Biochemist: How does a binder grip a site made largely of glycine, threonine and exposed backbone, with some aspartate and few large hydrophobic side chains? The target is a spore coat protein U (SCPU) domain-containing protein from Pseudomonadota, possibly just one domain of it.

Its sequence is: MKTRNHVQRSFKFALASALALGGLVIGADSQAAQATGTFAVGGTVAAACTIEGTPLAFGETINALGGNVDATSVLTATCTNGSPYTIGLNAGATPGATVTTRQMTHSNGTARLNYTLSTIASGGVNWDDIGGTTVAGDTGNGAGQLFTVYGRIPSGQTSAIAGVYSDTITATIDF

The starting 80-residue minibinder is: SEEQLDALEAEFLERIDKIVEKKPESAQRQYQRHWEKIGDDDEKLVEFFSNKALIAIFVGEEGAAIFKEYMAKKAAIEAQ

Backbone model:
């Protein structure tokens, strides 16, 4: 620590008195005592997230007598930097389905076709709903973060009838 | 014995809770929801600690190490 007085200052205050001979040189030695104060400035940034996804399409020519049929879609999560989040997928819109028994509904309203949604690979770890142990997640970085949804129609559904099957999945992001 | 397993689990939970309480409030809230769904289900507990995303968000490498230690001690007690 500096404990000595080597701060050499020349003191040269001259208030230009009324006897100053013209020439406005007032600014040359203008000096005022300085005081400082502070005031708080603050605000809060709230965490925010969006979640969007592309359709998952298994195709138009599914052979229910064939092997597994796999397809993918992509979810994009955009969350405030530093905000932790998880992404759950619900059981879909088919009545009676659960996250482990997801079904698409035939256009006739009654026939069903089983399918799965997975976090890592088709036929792999089931993508559970919010609060489940097998959900996806990350920490936000202010940019879009991509999550692949791995879909599978399992083989062996020999009672499936021909036609169009569909379901609607709600993705929920918890932040 | 069941008394030994209960004491081991209580120690494990206390250590994990100390990690989680240092996380942002939103992470603590989310963790509570996961914990409620796990309940007494050992398979779901293992699934939680096998999910790299959940580990990174809620408990980190420290929590993963604590879980590994817990599982080893549990196995040793169950082998008696």
């Amino acid at each position: 620590m500096k404990t000595r007085n080597h701060v050499q200052r020349s003191f040269k205050f001259a208030l230009a008195s009324a006897l100053a001979l013209g020439g406005l040189v007032i600014g040359a030695d203008s000096q005022a005592a300085q005081a400082t104060g502070t005031f708080a400035v603050g605000g809060t940034v709230a965490a925010a997230c969006t979640i969007e996804g592309t359709p998952l399409a298994f195709g138009e020519t599914i052979n229910a007598l064939g092997g597994n049929v796999d397809a993918t879609s992509v979810l994009t999560a955009t969350c405030t930097n530093g905000s932790p989040y998880t992404i759950g997928l619900n059981a879909g819109a088919t009545p009676g389905a659960t996250v482990t028994t997801r079904q698409m509904t035939h256009s006739n309203g009654t026939a069903r076709l089983n399918y799965t949604l997975s976090t890592i690979a088709s036929g792999g770890v089931n993508w559970d709903d919010i609060g489940g142990t097998t959900v996806a997640g990350d920490t936000g970085n202010g940019a879009g973060q991509l999550f692949t949804v791995y879909g599978r129609i399992p083989s062996g559904q020999t009672s499936a009838i021909a036609g169009v099957y569909s379901d609607t999945i709600t993705a929920t992001i918890d932040f | 014995s069941e008394e030994q397993l209960d004491a081991l689990e209580a120690e494990f939970l206390e250590r994990i809770d100390k990690i989680v309480e240092k996380k942002p409030e939103s992470a603590q809230r989310q963790y509570q929801r996961h914990w409620e769904k796990i309940g007494d289900d050992d398979e779901k507990l293992v699934e939680f600690f096998s999910n790299k995303a959940l580990i990174a968000i809620f408990v980190g490498e420290e929590g993963a190490a604590i879980f590994k230690e817990y599982m080893a001690k549990k196995a040793a007690i169950e082998a008696q």

Structural biologist: Every structure and outcome here is a computed prediction, untested by experiment. The binder sets helices 2, 3 and 4 against the target's strands, its I130 to V135 loop, and its terminal D174 and F175.

Biochemist: Trial 1 edits the binder: S to T at position 26 and Q to I at position 30, in helix 2. S26 grazes target P84 and F175; Q30 hydrogen-bonds to target P84's backbone and lies against D174 and F175. What happens?

Structural biologist: The pair is expected to reduce affinity relative to the start. No reliable binding arrangement emerges, so contacts cannot explain why.

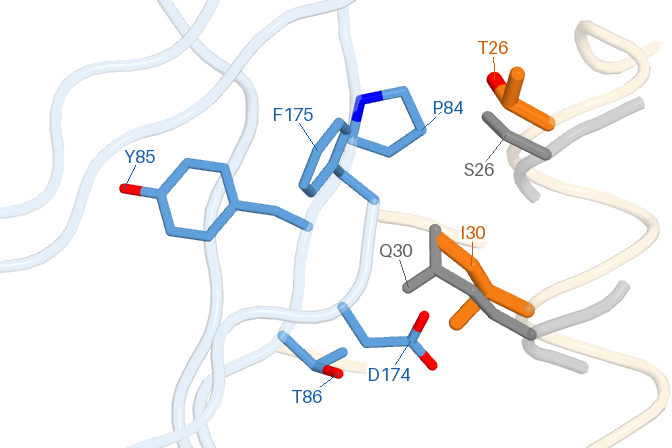
Positions 26 (S to T) and 30 (Q to I) near target P84, D174 and F175, with old side chains gray, new ones orange and target residues blue. In every panel, a dashed line is a polar contact in that particular model; a bond that most other predictions lack is treated as absent in the text.

Biochemist: Trial 2 tries S to F at position 26 and E to P at position 47. E47, in helix 3, hydrogen-bonds to target T133 and touches T134.

Structural biologist: The calculation strongly disfavors it and finds no convincing placement. Proline cannot make that hydrogen bond and probably distorts the helix, though the phenylalanine may contribute.

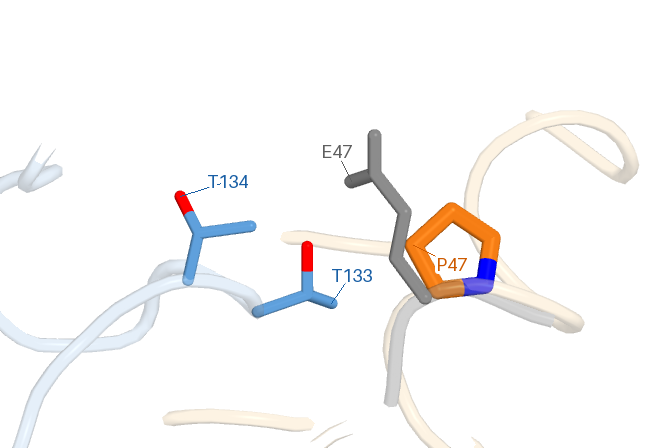
E to P at position 47, overlaid on the earlier pose, with target T133 and T134.

Biochemist: Trial 3 pairs Q to I at position 30 with W to M at position 35, a helix 2 site without steady target contact.

Structural biologist: This is predicted to bind more tightly, and both edits enter the running best. I30 rests against target D174 and F175. The binder shifts: its I57 reaches target P84, while its R33, A53 and L54 lose packing against target G131, G137 and T133, respectively. Isoleucine may suit the aromatic F175, but neither edit is isolated.

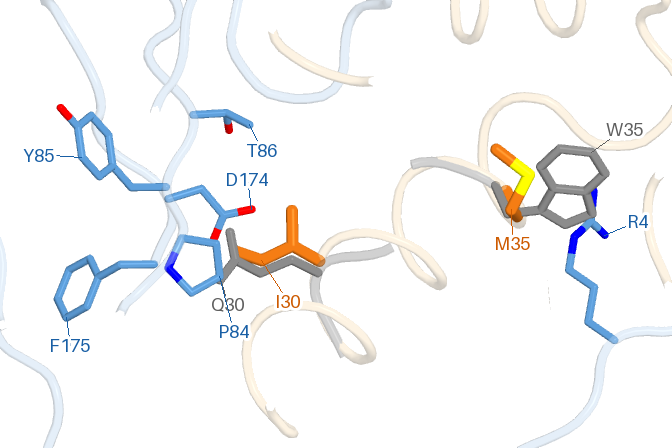
Positions 30 (Q to I) and 35 (W to M), with the old binder overlaid on the new pose, and target P84, D174 and F175.

Biochemist: Trial 4 makes D to E at position 17 and A to M at position 27. D17, in helix 1, has no lasting target contact; A27, in helix 2, touches target P84.

Structural biologist: Predicted binding is far weaker, with no dependable pose. Methionine may be too long for that space.

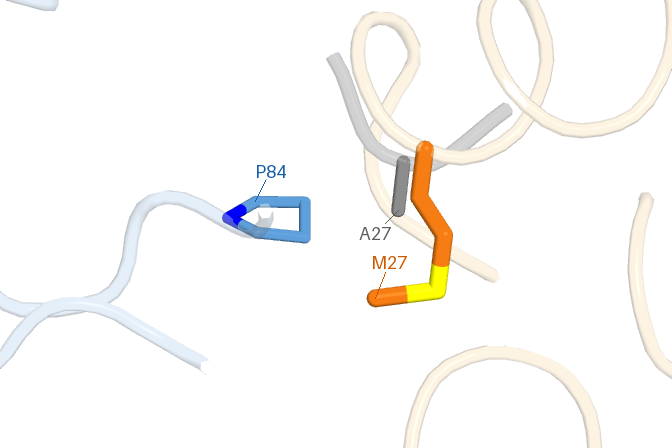
A to M at position 27, beside target P84.

Biochemist: Trial 5 has S to A at position 26 and F to Y at position 48. S26 brushes target P84, and F48, in helix 3, leans on target T133.

Structural biologist: These edits are predicted to be very harmful, leaving the complex uncertain. Tyrosine's hydroxyl might be buried without a partner, but the alanine could also matter.

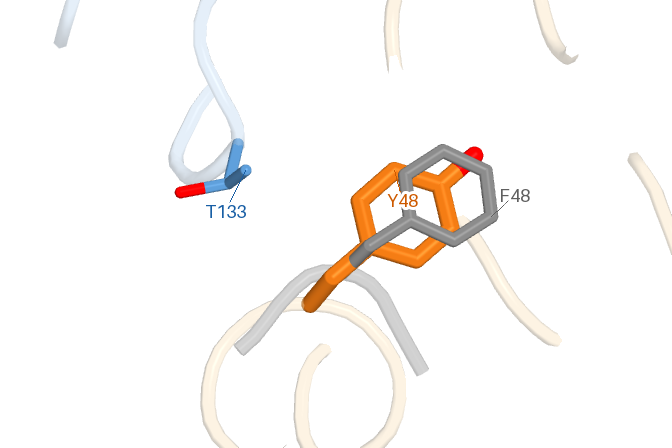
F to Y at position 48, beside target T133.

Biochemist: Trial 6 combines E to S at position 9, D to Y at position 17, M to V at position 35 and E to N at position 47. Only E47 steadily contacts the target, at T133 and T134.

Structural biologist: The set is expected to reduce affinity sharply, and no clear pose results. Asparagine may be too short to reach target T133.

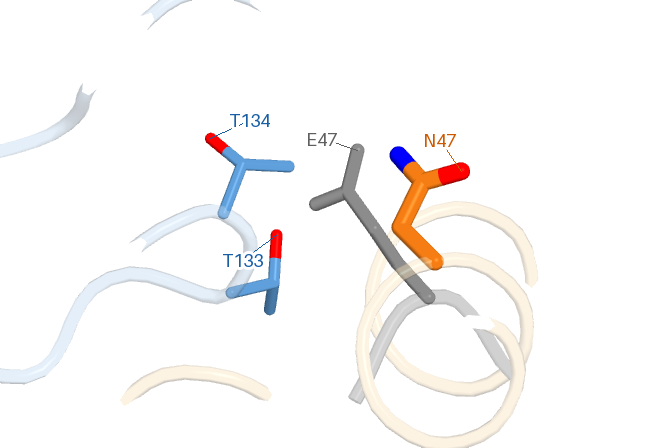
E to N at position 47, with target T133 and T134.

Biochemist: What about trial 7, D to T at position 17 and M to D at position 35? Neither old residue consistently touches the target.

Structural biologist: It is heavily disfavored by the calculation, without a settled pose. Direct contacts offer no explanation; both new residues are poor helix formers, so the fold may suffer.

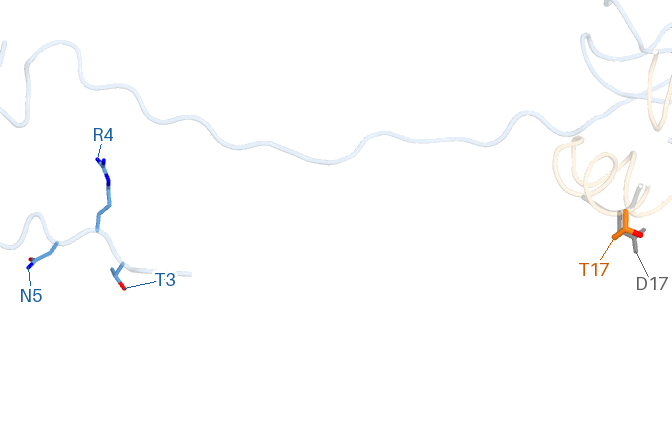
D to T at position 17, with target T3, R4 and N5.

Biochemist: Trial 8 is R to K at position 33 and F to N at position 48. R33, in helix 2, forms a salt bridge with target D174, while F48 meets target T133.

Structural biologist: It is predicted to bind far more weakly, with no trustworthy placement. Lysine keeps the charge, so I suspect the lost aromatic ring.

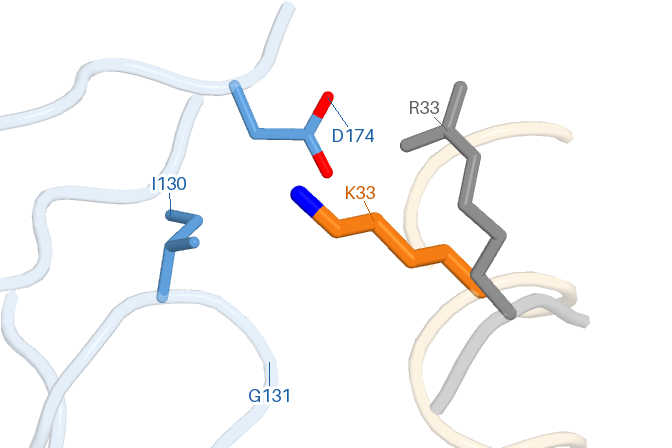
R to K at position 33, overlaid on the earlier pose, with target G131 and D174.

Biochemist: Trial 9 brings D to Q at position 17 and H to K at position 34. H34, in helix 2, sits against target G131.

Structural biologist: The calculation strongly disfavors this. K34 hydrogen-bonds to the backbone of target I130 and G132, but the binder shifts, its E47 losing packing against target T133 and its I57 against target P84. The new bonds apparently fail to compensate.

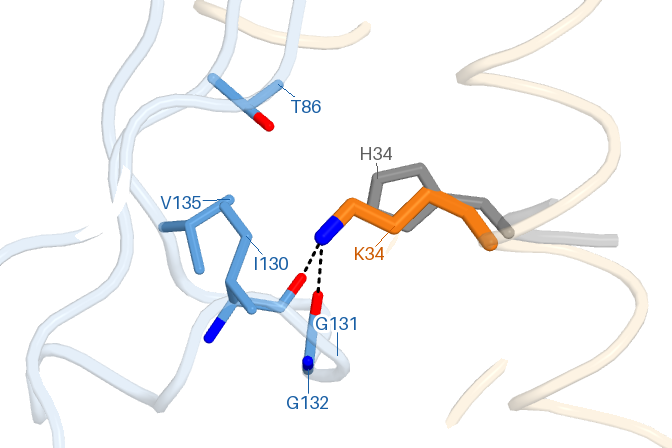
H to K at position 34, with target I130, G131 and G132.

Biochemist: Trial 10 uses D to Y at position 17 and A to L at position 53. A53, in helix 4, just grazes target G137.

Structural biologist: That is expected to reduce affinity greatly. The pose is unresolved, but leucine might crowd the target strand.

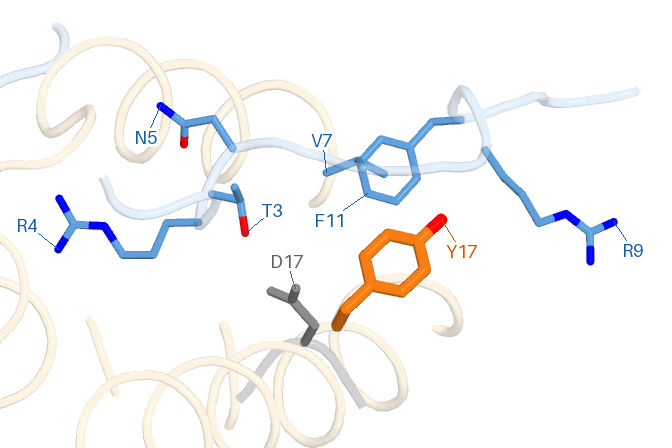
D to Y at position 17, with target R4, V7 and F11.

Biochemist: Trial 11 takes L to P at position 13, in helix 1, and G to F at position 39, in a loop. Neither has a steady target partner.

Structural biologist: The pair is predicted to be very harmful, yielding no credible complex. Proline may break the helix, and the loop may need glycine's flexibility.

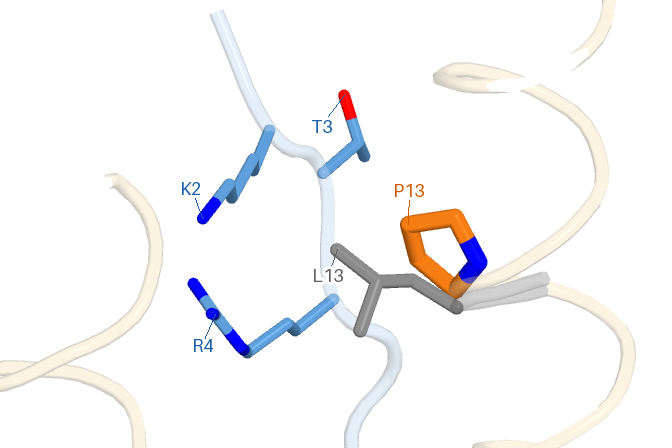
L to P at position 13, overlaid on the earlier pose, with target K2, T3 and R4.

Biochemist: Trial 12 makes P to S at position 24 and R to K at position 33. P24 is a loop residue without stable target contact; R33 pairs with target D174.

Structural biologist: This is expected to enhance affinity and becomes the running best. K33 keeps the salt bridge, and S24 lightly touches target P84 as binder A27 loses that contact. Serine may relax the approach to helix 2, though either edit could be responsible.

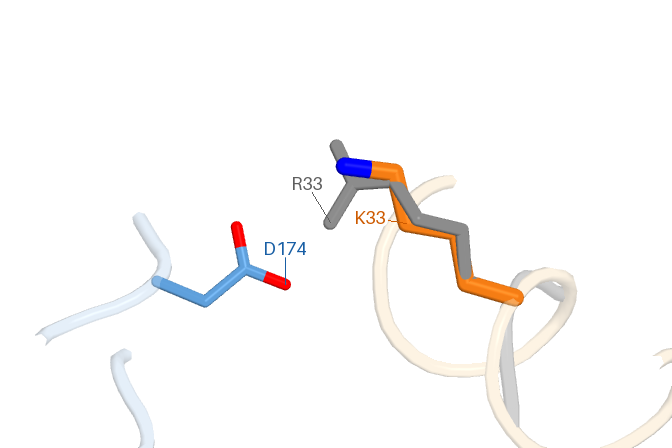
R to K at position 33, beside target D174.

Biochemist: Trial 13 has R to F at position 29, H to L at position 34, E to Q at position 47 and L to R at position 54. R29 hydrogen-bonds to target F175's backbone; the others contact target G131, T133 and V135, respectively.

Structural biologist: Predicted binding is much weaker, with no reliable pose. Phenylalanine cannot donate R29's hydrogen bond, and arginine at 54 may bury a charge.

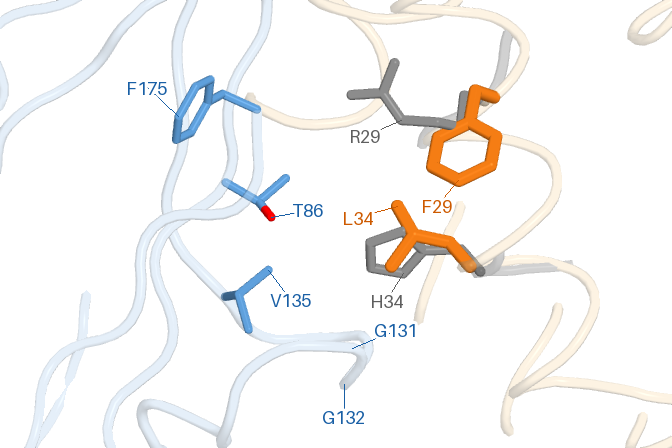
Positions 29 (R to F) and 34 (H to L), overlaid on the earlier pose, with target G131 and F175.

Biochemist: Trial 14 tries R to N at position 29 and N to G at position 51. Both hydrogen-bond to target backbone, R29 at F175 and the loop residue N51 at T133 and V135.

Structural biologist: It is strongly disfavored by the calculation, and placement is uncertain. Shortening one side chain and removing the other probably sacrifices those bonds.

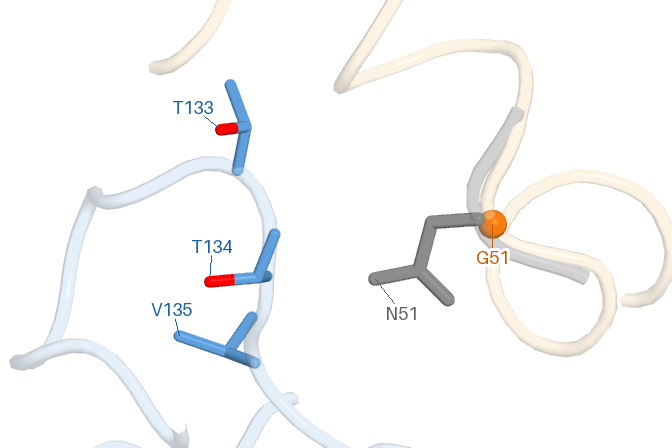
N to G at position 51, overlaid on the earlier pose, with target T133 and V135.

Biochemist: Trial 15 combines I to E at position 30, I to L at position 38, E to D at position 47 and A to P at position 53. I30 touches target P84, D174 and F175; I38 and E47 meet target T133; A53 skims target G137.

Structural biologist: These are predicted to be very harmful, with no clear arrangement. Glutamate may repel target D174, and proline may disturb helix 4.

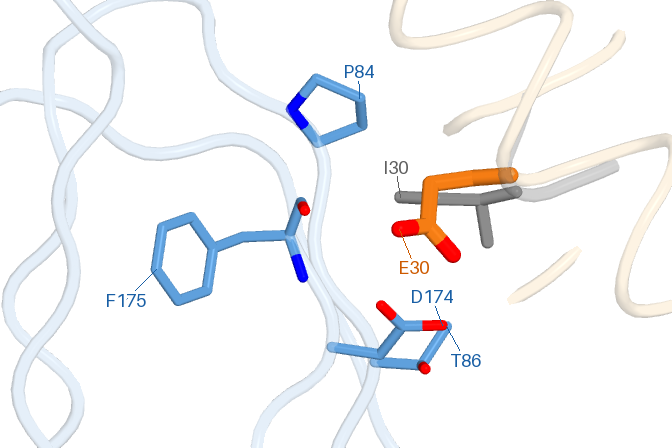
I to E at position 30, overlaid on the earlier pose, with target P84, D174 and F175.

Biochemist: Trial 16 makes I to N at position 30, N to T at position 51, L to K at position 54 and I to M at position 57. Besides those I30 and N51 contacts, L54 meets target V135, and I57 covers target G137 and D138.

Structural biologist: It is predicted to bind far more weakly and lacks a dependable pose. Hydrophobic packing and backbone hydrogen bonds plausibly suffer together.

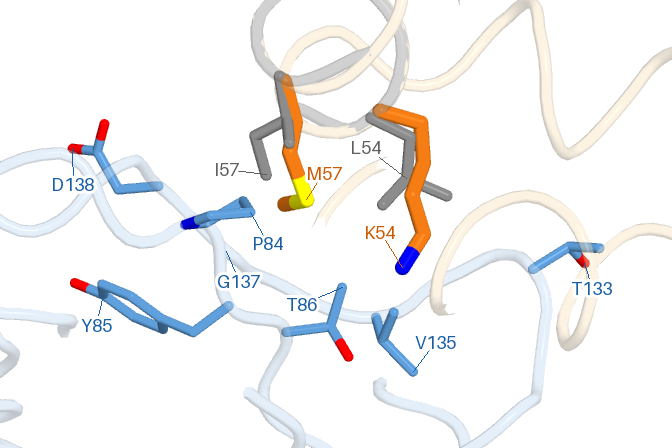
Positions 54 (L to K) and 57 (I to M), overlaid on the earlier pose, with target V135, G137 and D138.

Biochemist: Trial 17 is I to Q at position 30 and E to Q at position 47, whose current partners include target F175 and T133, respectively.

Structural biologist: It is expected to reduce affinity. Q30 regains its bond to target P84's backbone. Q47 still hydrogen-bonds to target T133 but leaves T134, and binder K44 loses contact with T133. Perhaps the restored bond does not repay stripping water from glutamine.

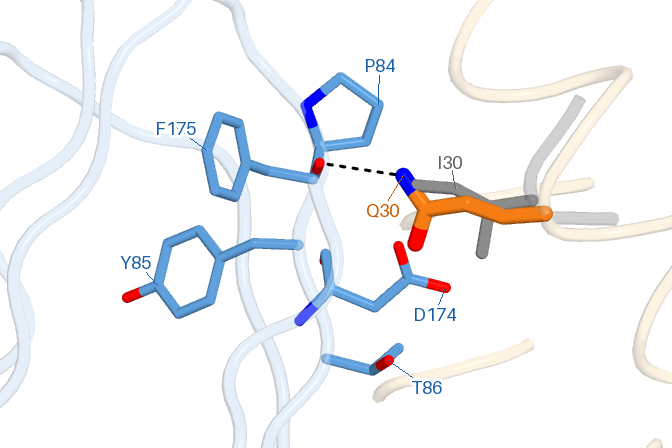
I to Q at position 30, with target P84, D174 and F175.

Biochemist: Trial 18 has S to T at position 26, H to V at position 34, E to D at position 36 and E to Q at position 47. On the target, S26 touches P84, H34 touches G131, E36 nothing steadily, and E47 both T133 and T134.

Structural biologist: The set is predicted to be helpful and becomes the running best. T26 contacts target P84 and F175, V34 stays against target G131, and D36 remains unengaged. Q47 hydrogen-bonds to target T133 and touches T134, while binder F58 gains contact with target T86. Threonine's methyl and the compact valine may improve the fit, though no edit is isolated.

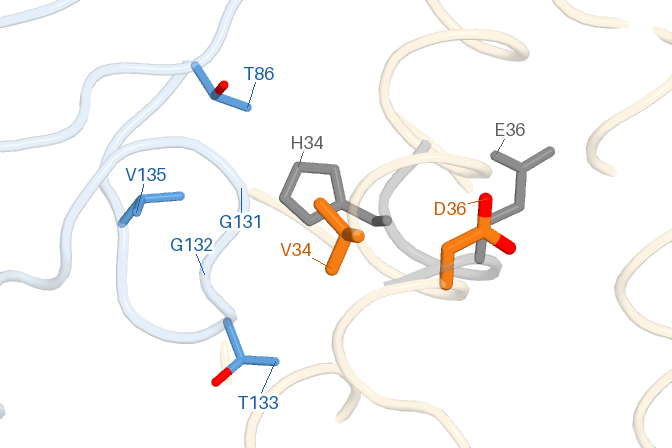
Positions 34 (H to V) and 36 (E to D), with target T86, G131 and T133.

Biochemist: Which design is best overall?

Structural biologist: The one carrying the edits of trials 3, 12 and 18. It is predicted to bind far more tightly than the start, with a confidently modelled interface.

Its sequence is: SEEQLDALEAEFLERIDKIVEKKSETAQRIYQKVMDKIGDDDEKLVQFFSNKALIAIFVGEEGAAIFKEYMAKKAAIEAQ

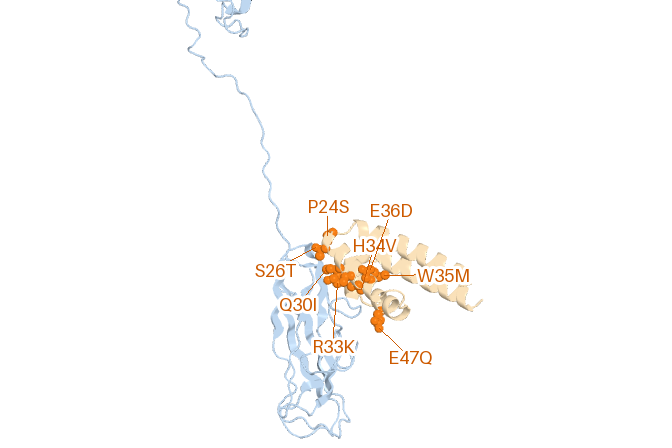
The whole final complex, with the target pale blue, the binder pale orange and side chains differing from the start as orange spheres.

Biochemist: So what does this target want from a binder?

Structural biologist: The predictions favor positive side chains, binder R29 and K33, at target D174, with T26 and I30 packed against target F175. Along the target's glycine-rich loop, they favor hydrogen bonds from binder K37 and N51 to the backbone, and a glutamine or glutamate at 47 long enough to reach target T133. Hydrophobic binder residues surround these bonds: V34 at target G131; I38, F48 and L54 at target T133; and I57 and F58 on the strands.

The calculation disfavors designs that put proline in helices, add bulk at binder positions 27 or 53, place charge at 30 or 54, or replace R29, F48 or N51. Those lessons come from combined edits, and context matters: T26 and I30 are disfavored together in the starting binder, yet both belong to the design the predictions favor most.